# Fitting an antibody to a DUF2158 domain

How does an antibody grip a surface where charged side chains lie beside methionine and aromatic rings? Covering the greasy parts can be rewarding, but a charge taken out of water needs a new partner. That is the problem at this patch of strands and loops on a DUF2158 domain-containing protein from Pseudomonadota.

Target sequence: MEFKPGDVVRLKSGGPAMTVESVGDHYMTGETGVTCVWFEKVGNKSNNKRERFSPVVLEHFKPGIGAISVRR

Starting antibody Fv: VH: QVQLQQSGPRLVRPSQTLSLTCAISGDSVSSTGMAWSWIRQSPSRGLEWLGRTMYGGSWNNDYAVSVKSRITVNPDTSRNQFTLQLNSVTPEDTALYYCARYHGIKLSYDIWGQGTLVTVSS VL: QSALTQPASVSGSPGQSITISCTGTSSNIGSSDYVSWYQQHPDKAPKVLLNEVDFQASGVSSRFSGSKSGNTASLTISGLQAEDQADYHCSSKAGKNTEVFGGGTKLTVL

Predicted structure:
Amino acid sequence: MEFKPGDVVRLKSGGPAMTVESVGDHYMTGETGVTCVWFEKVGNKSNNKRERFSPVVLEHFKPGIGAISVRR
Amino acid sequence: QVQLQQSGPRLVRPSQTLSLTCAISGDSVSSTGMAWSWIRQSPSRGLEWLGRTMYGGSWNNDYAVSVKSRITVNPDTSRNQFTLQLNSVTPEDTALYYCARYHGIKLSYDIWGQGTLVTVSS
Amino acid sequence: QSALTQPASVSGSPGQSITISCTGTSSNIGSSDYVSWYQQHPDKAPKVLLNEVDFQASGVSSRFSGSKSGNTASLTISGLQAEDQADYHCSSKAGKNTEVFGGGTKLTVL
């Protein structure tokens, strides 16, 4: 429902896990924006990504627990 | 996909009203979270924000102090457009006029019309 | 309300870094971080580079960076390229729901 810095989220349509960096209301439209950061690997390069989203397109997300904890 | 198409006269005589139209495709003038602005550009003043209309449960308009007594920005939901009316023009109102969408999440004017060069002269 | 002051022109060579200043007042740039930078090539509408002082718009190179100190915001372009030759405009929140722009800076890449 509400988002706060440090939350792990993703787009409701799918895609990578993202971390909420900040949440703020904006002066002109009154819209609430959620700034998210995530890591994207393209080939052998790693890129940090940063984008703002409307809260309505985001959901709280927990990455696959088994995949994280048991991977060797 | 979202496009802004401007129309209106390119020559206006002093003391008359400048009227321009900005037609929207790919979005709605009543979309929440967007503001629909007029911005003009001249060599002497650069870019100058004139005013905007936006929908957020009701219509809200805000105008630059410099033109507030002469300007009206109106939405038209049936034609999906918004208009600029600037009354009592003088040659100092000669400029390239843009309409632009302010995106409330991106915090910027992300879509601009093609521009309309308006000359105010006798 | 207040116009923002930018230098009329700046120049640099390919590969260099340049900085464009944008000075306002405590009522606009000094009051909030709602500062944006736009790039405008000849006969084109402006295109956003940065918003909220230093937030790069989608698809904008990290060569474009921003900062603010007091009443002055700055755009820095590193690794200058020929296509960076354009006009650059700053903007700021000016009142509750109003905006102001700078006078613009012409960047020449020599």

All structures and binding outcomes here are computed rather than measured, and reflect how a structure prediction model rates each interface. Numbering is sequential along each chain; antibody residues carry a VH or VL label, and unlabelled residues belong to the target. Each variant is compared with the working design, the best one so far.

## VL p.Asp54Glu

VL p.Asp54Glu scores below the starting design and is dropped. The original CDR-L2 aspartate only grazes target Arg50. Glutamate keeps the charge and adds a methylene, but the variant cannot be placed reliably, so contacts offer no explanation.

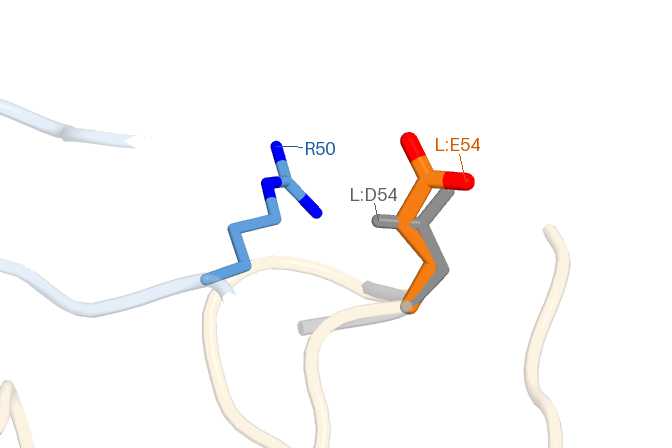
VL p.Asp54Glu is overlaid on the earlier pose near target Arg50, with the old side chain gray, the new one orange and the target blue. Dashes in these pictures mark polar contacts in a single prediction; the text counts only contacts that most of the models share.

## VH p.Gly56Lys, VL p.Lys93Asp and VL p.Glu99Lys

Together, VH p.Gly56Lys, VL p.Lys93Asp and VL p.Glu99Lys are strongly favored by the calculation, and all three enter the working design. Where glycine has no lasting contact in CDR-H2, VH Lys56 lies against target Thr29 and hydrogen-bonds to the Met28 backbone. In CDR-L3, VL Asp93 adds a hydrogen bond to the existing packing against Tyr27, while VL Lys99 preserves glutamate's hydrogen bond to that tyrosine. A fuller grip on this target loop plausibly explains the gain, though no single substitution can be credited.

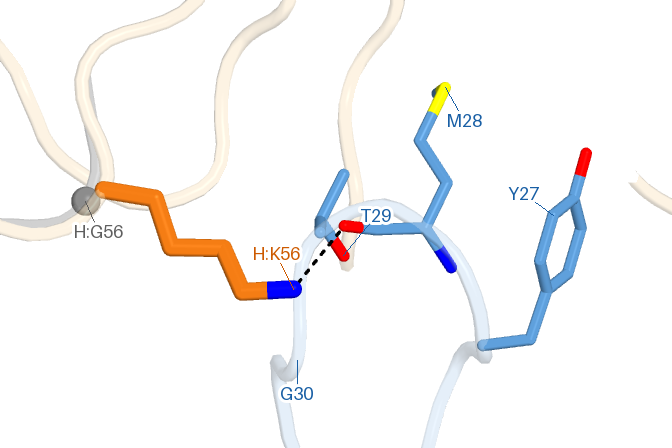
VH p.Gly56Lys is shown with target Tyr27, Met28, Thr29 and Gly30.

## VL p.Tyr34Phe, p.Asn51Asp and p.Asp93Ala

The variant with VL p.Tyr34Phe, p.Asn51Asp and p.Asp93Ala scores below the working design. VL Phe34 in CDR-L1 and VL Ala93 retain their packing but lose hydrogen bonds to the target's Asp25 backbone and Tyr27, respectively. In the framework, VL Asp51 turns a hydrogen bond with Arg52 into a salt bridge. The lost bonds may outweigh that gain, although several other contacts also rearrange.

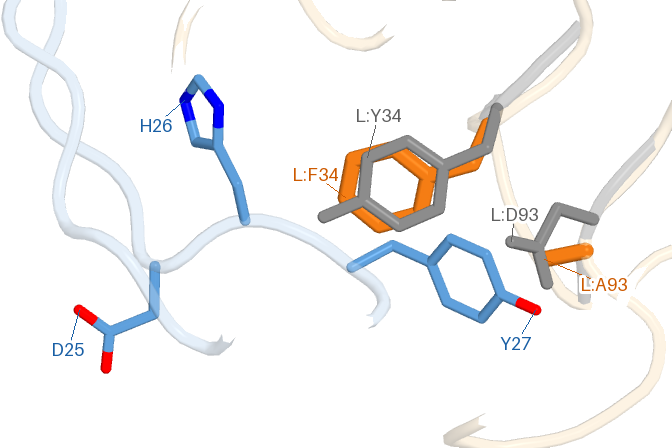
VL p.Tyr34Phe and p.Asp93Ala appear beside target Asp25, His26 and Tyr27.

## VH p.Gly33Asn, p.Ile105Trp and p.Leu107Val

Combining VH p.Gly33Asn, p.Ile105Trp and p.Leu107Val is strongly disfavored. VH Gly33 in CDR-H1 only skims the target, but the two CDR-H3 residues are central. VH Ile105 contacts Glu31, Arg52, Phe53 and Ser54, while VH Leu107 rests against His26 and Arg52. A bulky tryptophan and a shorter valine could spoil that fit, but there is no dependable pose to check.

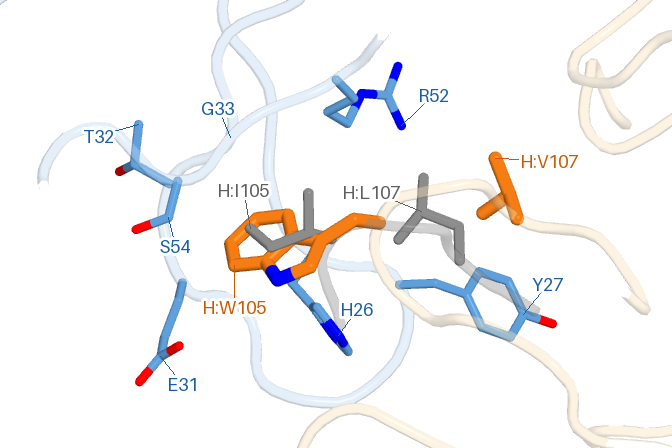
VH p.Ile105Trp and p.Leu107Val are drawn among target residues including His26, Glu31, Arg52 and Ser54.

## VL p.Ser58Leu

VL p.Ser58Leu is disfavored by the calculation. The CDR-L2 serine brushes target Glu51, and leucine finds no consistent partner. So small a change in contacts leaves the result unexplained.

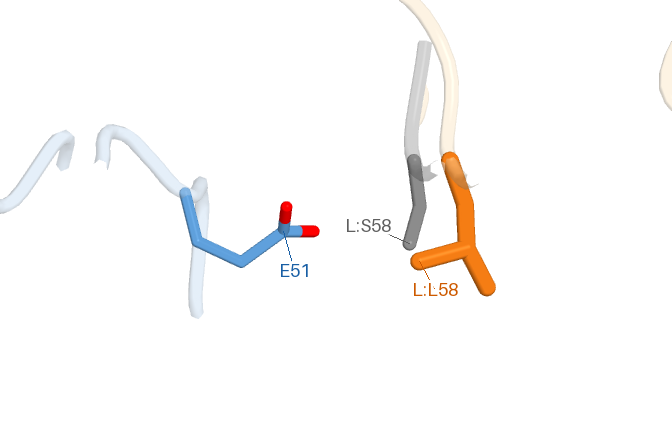
VL p.Ser58Leu is shown near target Glu51.

## VH p.Tyr102Leu, VL p.Asn51Tyr and VL p.Lys99Glu

With VH p.Tyr102Leu, VL p.Asn51Tyr and VL p.Lys99Glu, the antibody scores far below the working design. Each replaced residue supplies a hydrogen bond: VH Tyr102 in CDR-H3 to target His26, VL Asn51 to Arg52, and VL Lys99 to Tyr27. Disturbing all three may be too much, but the variant's placement is too uncertain to show which bonds survive.

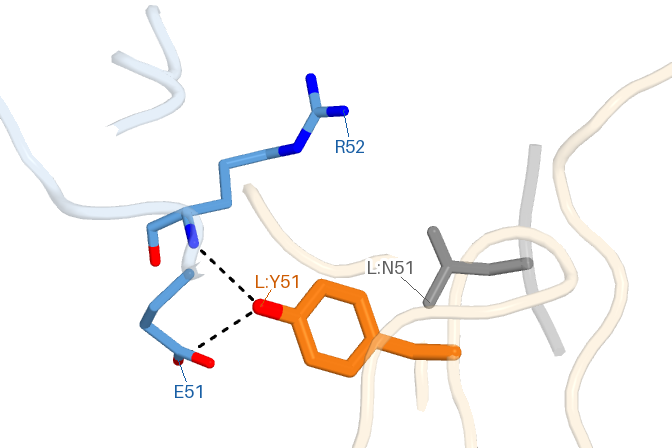
VL p.Asn51Tyr appears with target Glu51 and Arg52.

## VH p.Leu107Asn

On its own, VH p.Leu107Asn is heavily disfavored. Leucine nestles against target His26 and Arg52, whereas the similarly sized but polar asparagine yields no trustworthy pose. This suggests a need for nonpolar packing, which histidine's ring face and arginine's carbon chain can both accept.

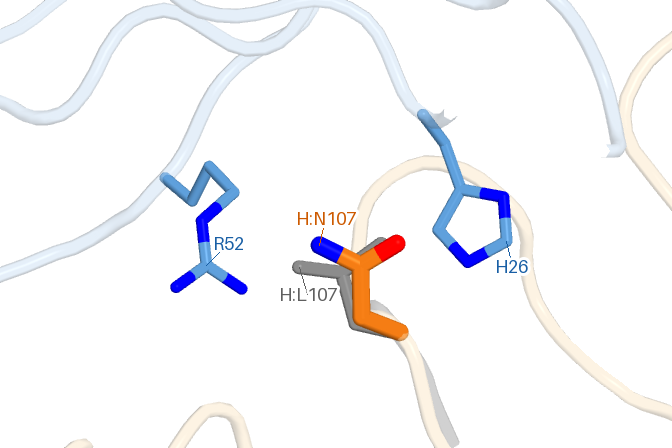
VH p.Leu107Asn is drawn beside target His26 and Arg52.

## VH p.Thr32Arg, p.Ala35Val and p.Arg52His

The set of VH p.Thr32Arg, p.Ala35Val and p.Arg52His scores above the working design and replaces it. Two marginal CDR-H1 contacts fill out: VH Arg32 lies along target Glu31 and forms a salt bridge, and VH Val35 reaches Met28. In CDR-H2, VH His52 touches Met28 less than the arginine it replaces. Either charge pairing or hydrophobic packing could help, and this variant does not separate the three effects.

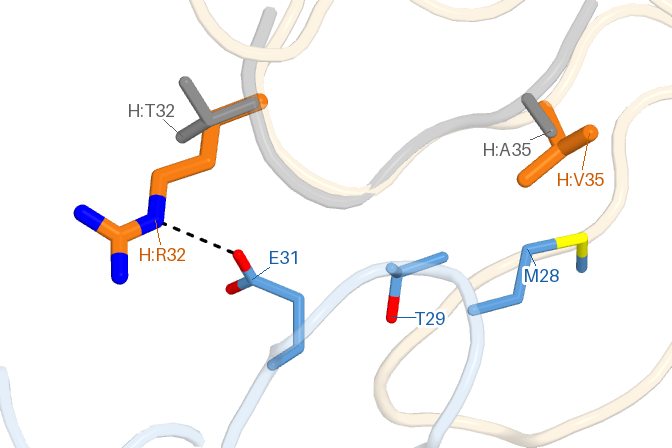
VH p.Thr32Arg and p.Ala35Val are shown with target Met28, Thr29 and Glu31.

## VL p.Phe55Tyr

VL p.Phe55Tyr scores far below the working design. The CDR-L2 phenylalanine spans target Thr35, Arg50, Glu51 and Arg52, all on strands. Tyrosine loses the Glu51 contact, and a backbone hydrogen bond from VH Lys106 to Arg52 also disappears. The added hydroxyl may be hard to accommodate here, though the contact changes are modest for such a large penalty.

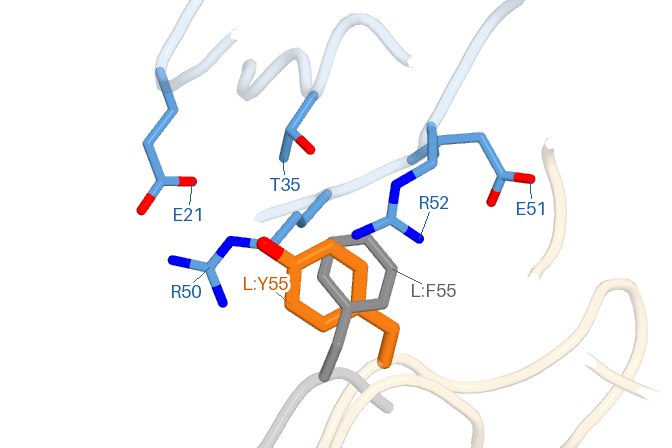
VL p.Phe55Tyr appears among target Glu21, Thr35, Arg50, Glu51 and Arg52.

## VH p.Gly33Tyr

VH p.Gly33Tyr is strongly disfavored by the calculation. Glycine hardly meets target Thr29 and Glu31, while tyrosine presses against Glu31 and Ser54 and hydrogen-bonds to the latter. Meanwhile, VH Ile105 loses its contact with Glu31. The new ring may be gaining its contacts at the expense of a better-placed neighbor.

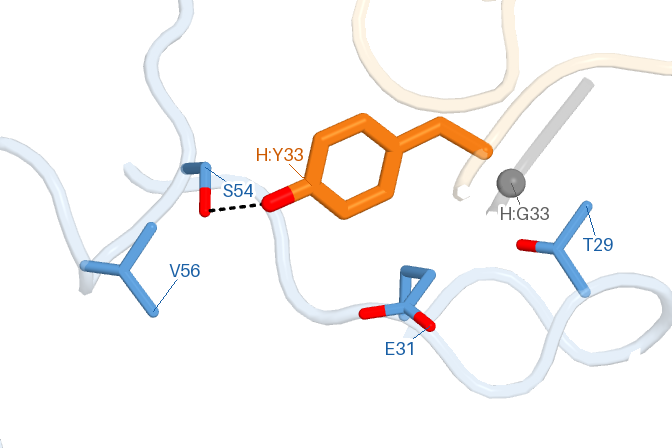
VH p.Gly33Tyr is drawn with target Thr29, Glu31, Ser54 and Val56.

## VL p.Lys99Val

VL p.Lys99Val is favored and carried forward. In the preceding design, lysine leans on target Met28; valine makes no persistent contact. Nearby VL Asn97 picks up Met28, while VL Asp93 loses its Tyr27 packing and VH Lys106 its backbone bond to Arg52. Perhaps CDR-L3 settles better around valine, but the contacts alone do not explain the improvement.

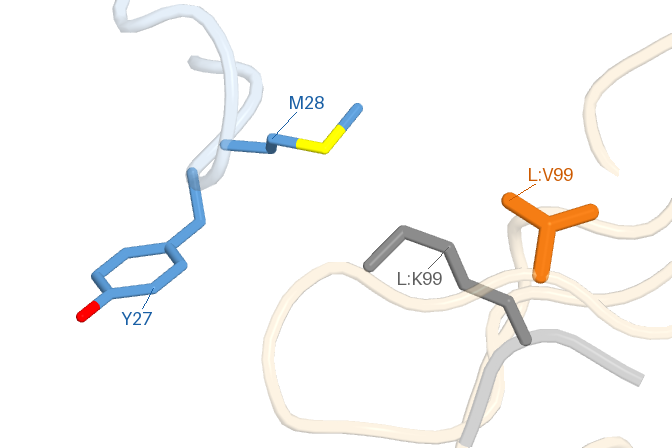
VL p.Lys99Val is shown near target Tyr27 and Met28.

## VH p.Lys56Ser, VH p.Tyr102Thr and VL p.Asn97Asp

Introducing VH p.Lys56Ser, VH p.Tyr102Thr and VL p.Asn97Asp puts the variant far below the working design. All three original residues contact target Met28, and VH Tyr102 also meets His26. Shortening two side chains and charging the third plausibly undermines the hold on this loop, although no reliable pose emerges.

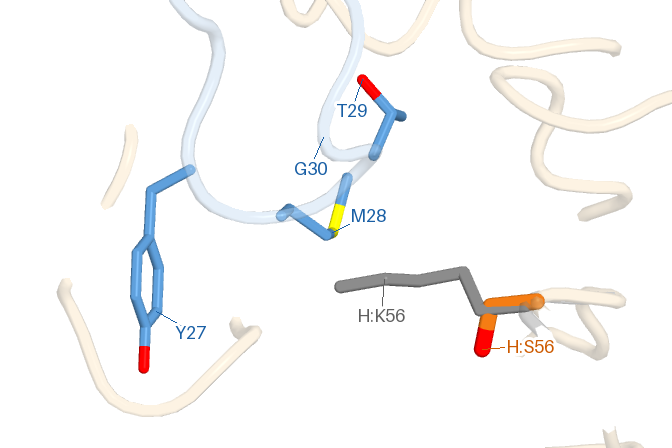
VH p.Lys56Ser is overlaid on the earlier pose beside target Tyr27, Met28, Thr29 and Gly30.

## VH p.Arg32Gly, p.Gly33Asn and p.Ile105Leu

VH p.Arg32Gly, p.Gly33Asn and p.Ile105Leu are sharply disfavored as a group. The salt bridge to target Glu31 goes, though VH Asn33 now touches that residue. VH Leu105 loses both the packing and the backbone hydrogen bond to Arg52. Contacts with Met28 also thin out, and gains such as a salt bridge from VL Asp54 to Arg50 apparently do not compensate. Side-chain branching at VH 105 may matter, but it is not tested alone.

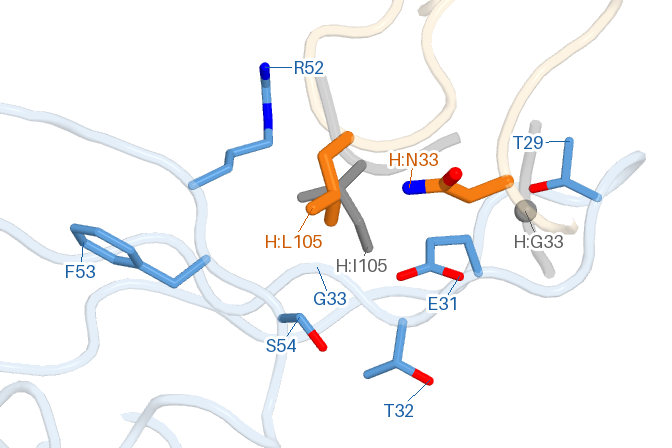
VH p.Ile105Leu and p.Gly33Asn appear with target residues including Glu31, Arg52, Phe53 and Ser54.

## VH p.Ile105Glu

With VH p.Ile105Glu, the variant scores far below the working design. Glutamate keeps the backbone bond to target Arg52, but of isoleucine's four packing partners only Ser54 remains. VH Arg32 also loses its hold on Glu31. A likely reading is that an acid both sacrifices hydrophobic coverage and sits poorly near the target's own Glu31.

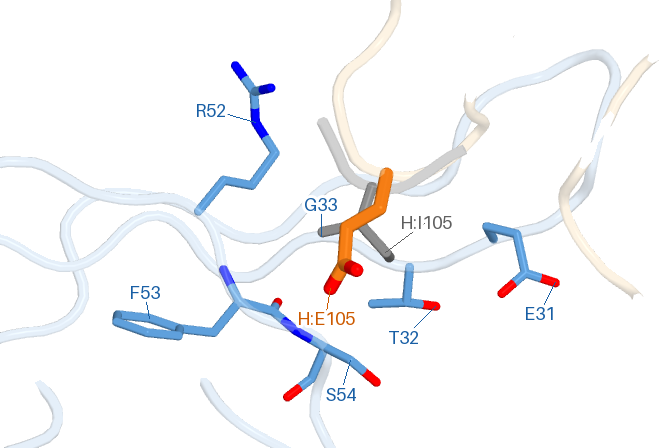
VH p.Ile105Glu is drawn among target residues including Glu31, Arg52, Phe53 and Ser54.

## VH p.Arg32Asn

VH p.Arg32Asn scores about level with the working design, which keeps its arginine. Asparagine gives up the salt bridge and scarcely reaches target Glu31. Elsewhere, VH Lys106 regains its backbone bond to Arg52 and VH Tyr102 loses Met28. The salt bridge therefore seems dispensable, or at least readily offset.

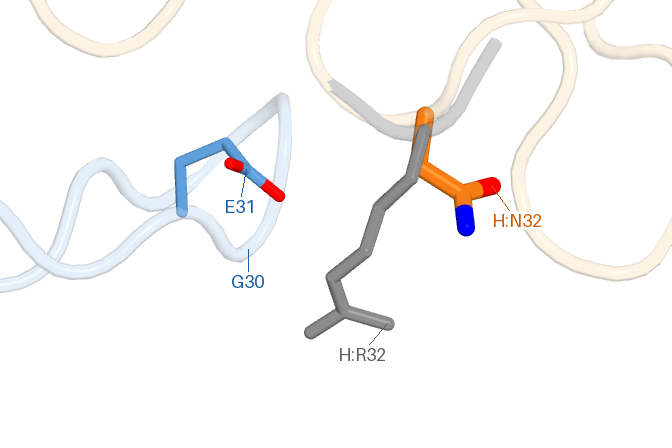
VH p.Arg32Asn is shown beside target Gly30 and Glu31.

## VL p.Phe55Leu

VL p.Phe55Leu is disfavored. Of the four target residues under the phenylalanine ring, leucine reaches only Arg50, and VL Asn51 loses its hydrogen bond to Arg52. Read alongside the tyrosine variant, this suggests that the position suits a broad, flat ring without a polar tip.

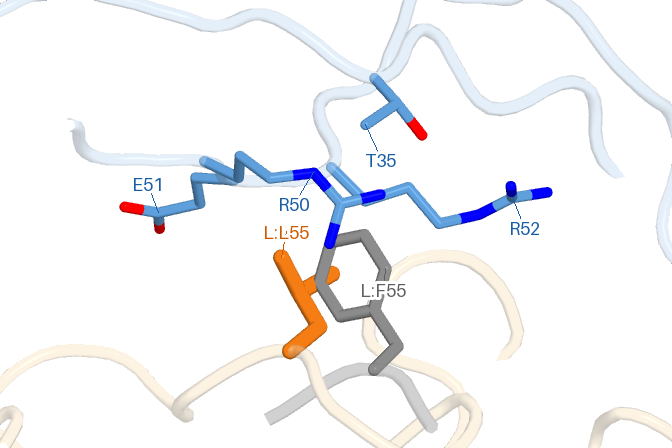
VL p.Phe55Leu appears with target Thr35, Arg50, Glu51 and Arg52.

## VH p.Arg32Lys, VL p.Phe55Pro and VL p.Ser58Asp

The combination of VH p.Arg32Lys, VL p.Phe55Pro and VL p.Ser58Asp scores far below the working design. VH Lys32 preserves the Glu31 salt bridge, and VL Asp58 has no stable partner. The pose shifts, with VL Pro55 meeting target Ser13 and Gly14 instead of the strand surface. VH Ile105 loses its Arg52 packing, and VL Tyr34 its bond to Asp25. Given the other variants at VL 55, losing the ring is a plausible contributor.

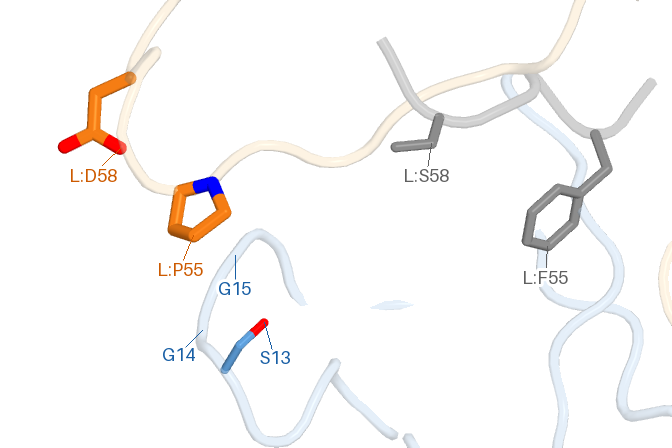
VL p.Phe55Pro and p.Ser58Asp are shown near target Ser13, Gly14 and Gly15, with the earlier antibody overlaid on the new pose.

## The final design

The best design overall is the one completed by VL p.Lys99Val, and it scores far above the start, with a confidently predicted interface. Relative to the start, it carries VH p.Thr32Arg, p.Ala35Val, p.Arg52His and p.Gly56Lys, plus VL p.Lys93Asp and p.Glu99Val.

Final sequence: VH: QVQLQQSGPRLVRPSQTLSLTCAISGDSVSSRGMVWSWIRQSPSRGLEWLGHTMYKGSWNNDYAVSVKSRITVNPDTSRNQFTLQLNSVTPEDTALYYCARYHGIKLSYDIWGQGTLVTVSS VL: QSALTQPASVSGSPGQSITISCTGTSSNIGSSDYVSWYQQHPDKAPKVLLNEVDFQASGVSSRFSGSKSGNTASLTISGLQAEDQADYHCSSDAGKNTVVFGGGTKLTVL

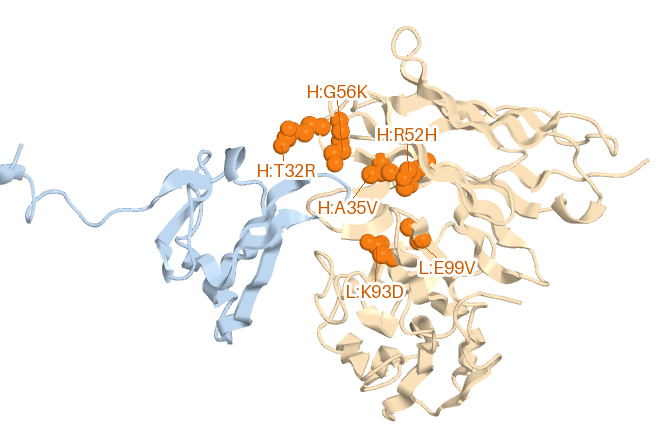
The whole final complex shows the target in pale blue and the antibody in pale orange, with side chains that differ from the start as orange spheres.

## What this target wants from a binder

The predictions favor closely fitted nonpolar side chains around target Arg52. Single substitutions make the clearest case for aliphatic residues at VH Ile105 and VH Leu107 and a plain aromatic ring at VL Phe55. VL Asn51 and VL Glu52 complement that packing with a hydrogen bond and a salt bridge to the arginine.

The favored design also surrounds target Met28 with VH Val35, VH His52, VH Met54, VH Tyr102 and VL Asn97. VH Lys56 and VL Tyr34 donate hydrogen bonds to the target backbone at Met28 and Asp25. Support for these choices is less direct, resting on modelled contacts and grouped substitutions. Valine is preferred to lysine at VL 99, while VH 32 accepts arginine or asparagine.

The calculations argue against polar replacements at VH 105 and VH 107, against removing or hydroxylating the VL Phe55 ring, and against bulk at VH Gly33. Even the peripheral VL Asp54 and VL Ser58 fare better than the larger residues tried there. Above all, they favor preserving the existing hydrophobic fit, since an extra hydrogen bond or salt bridge does not reliably improve predicted binding.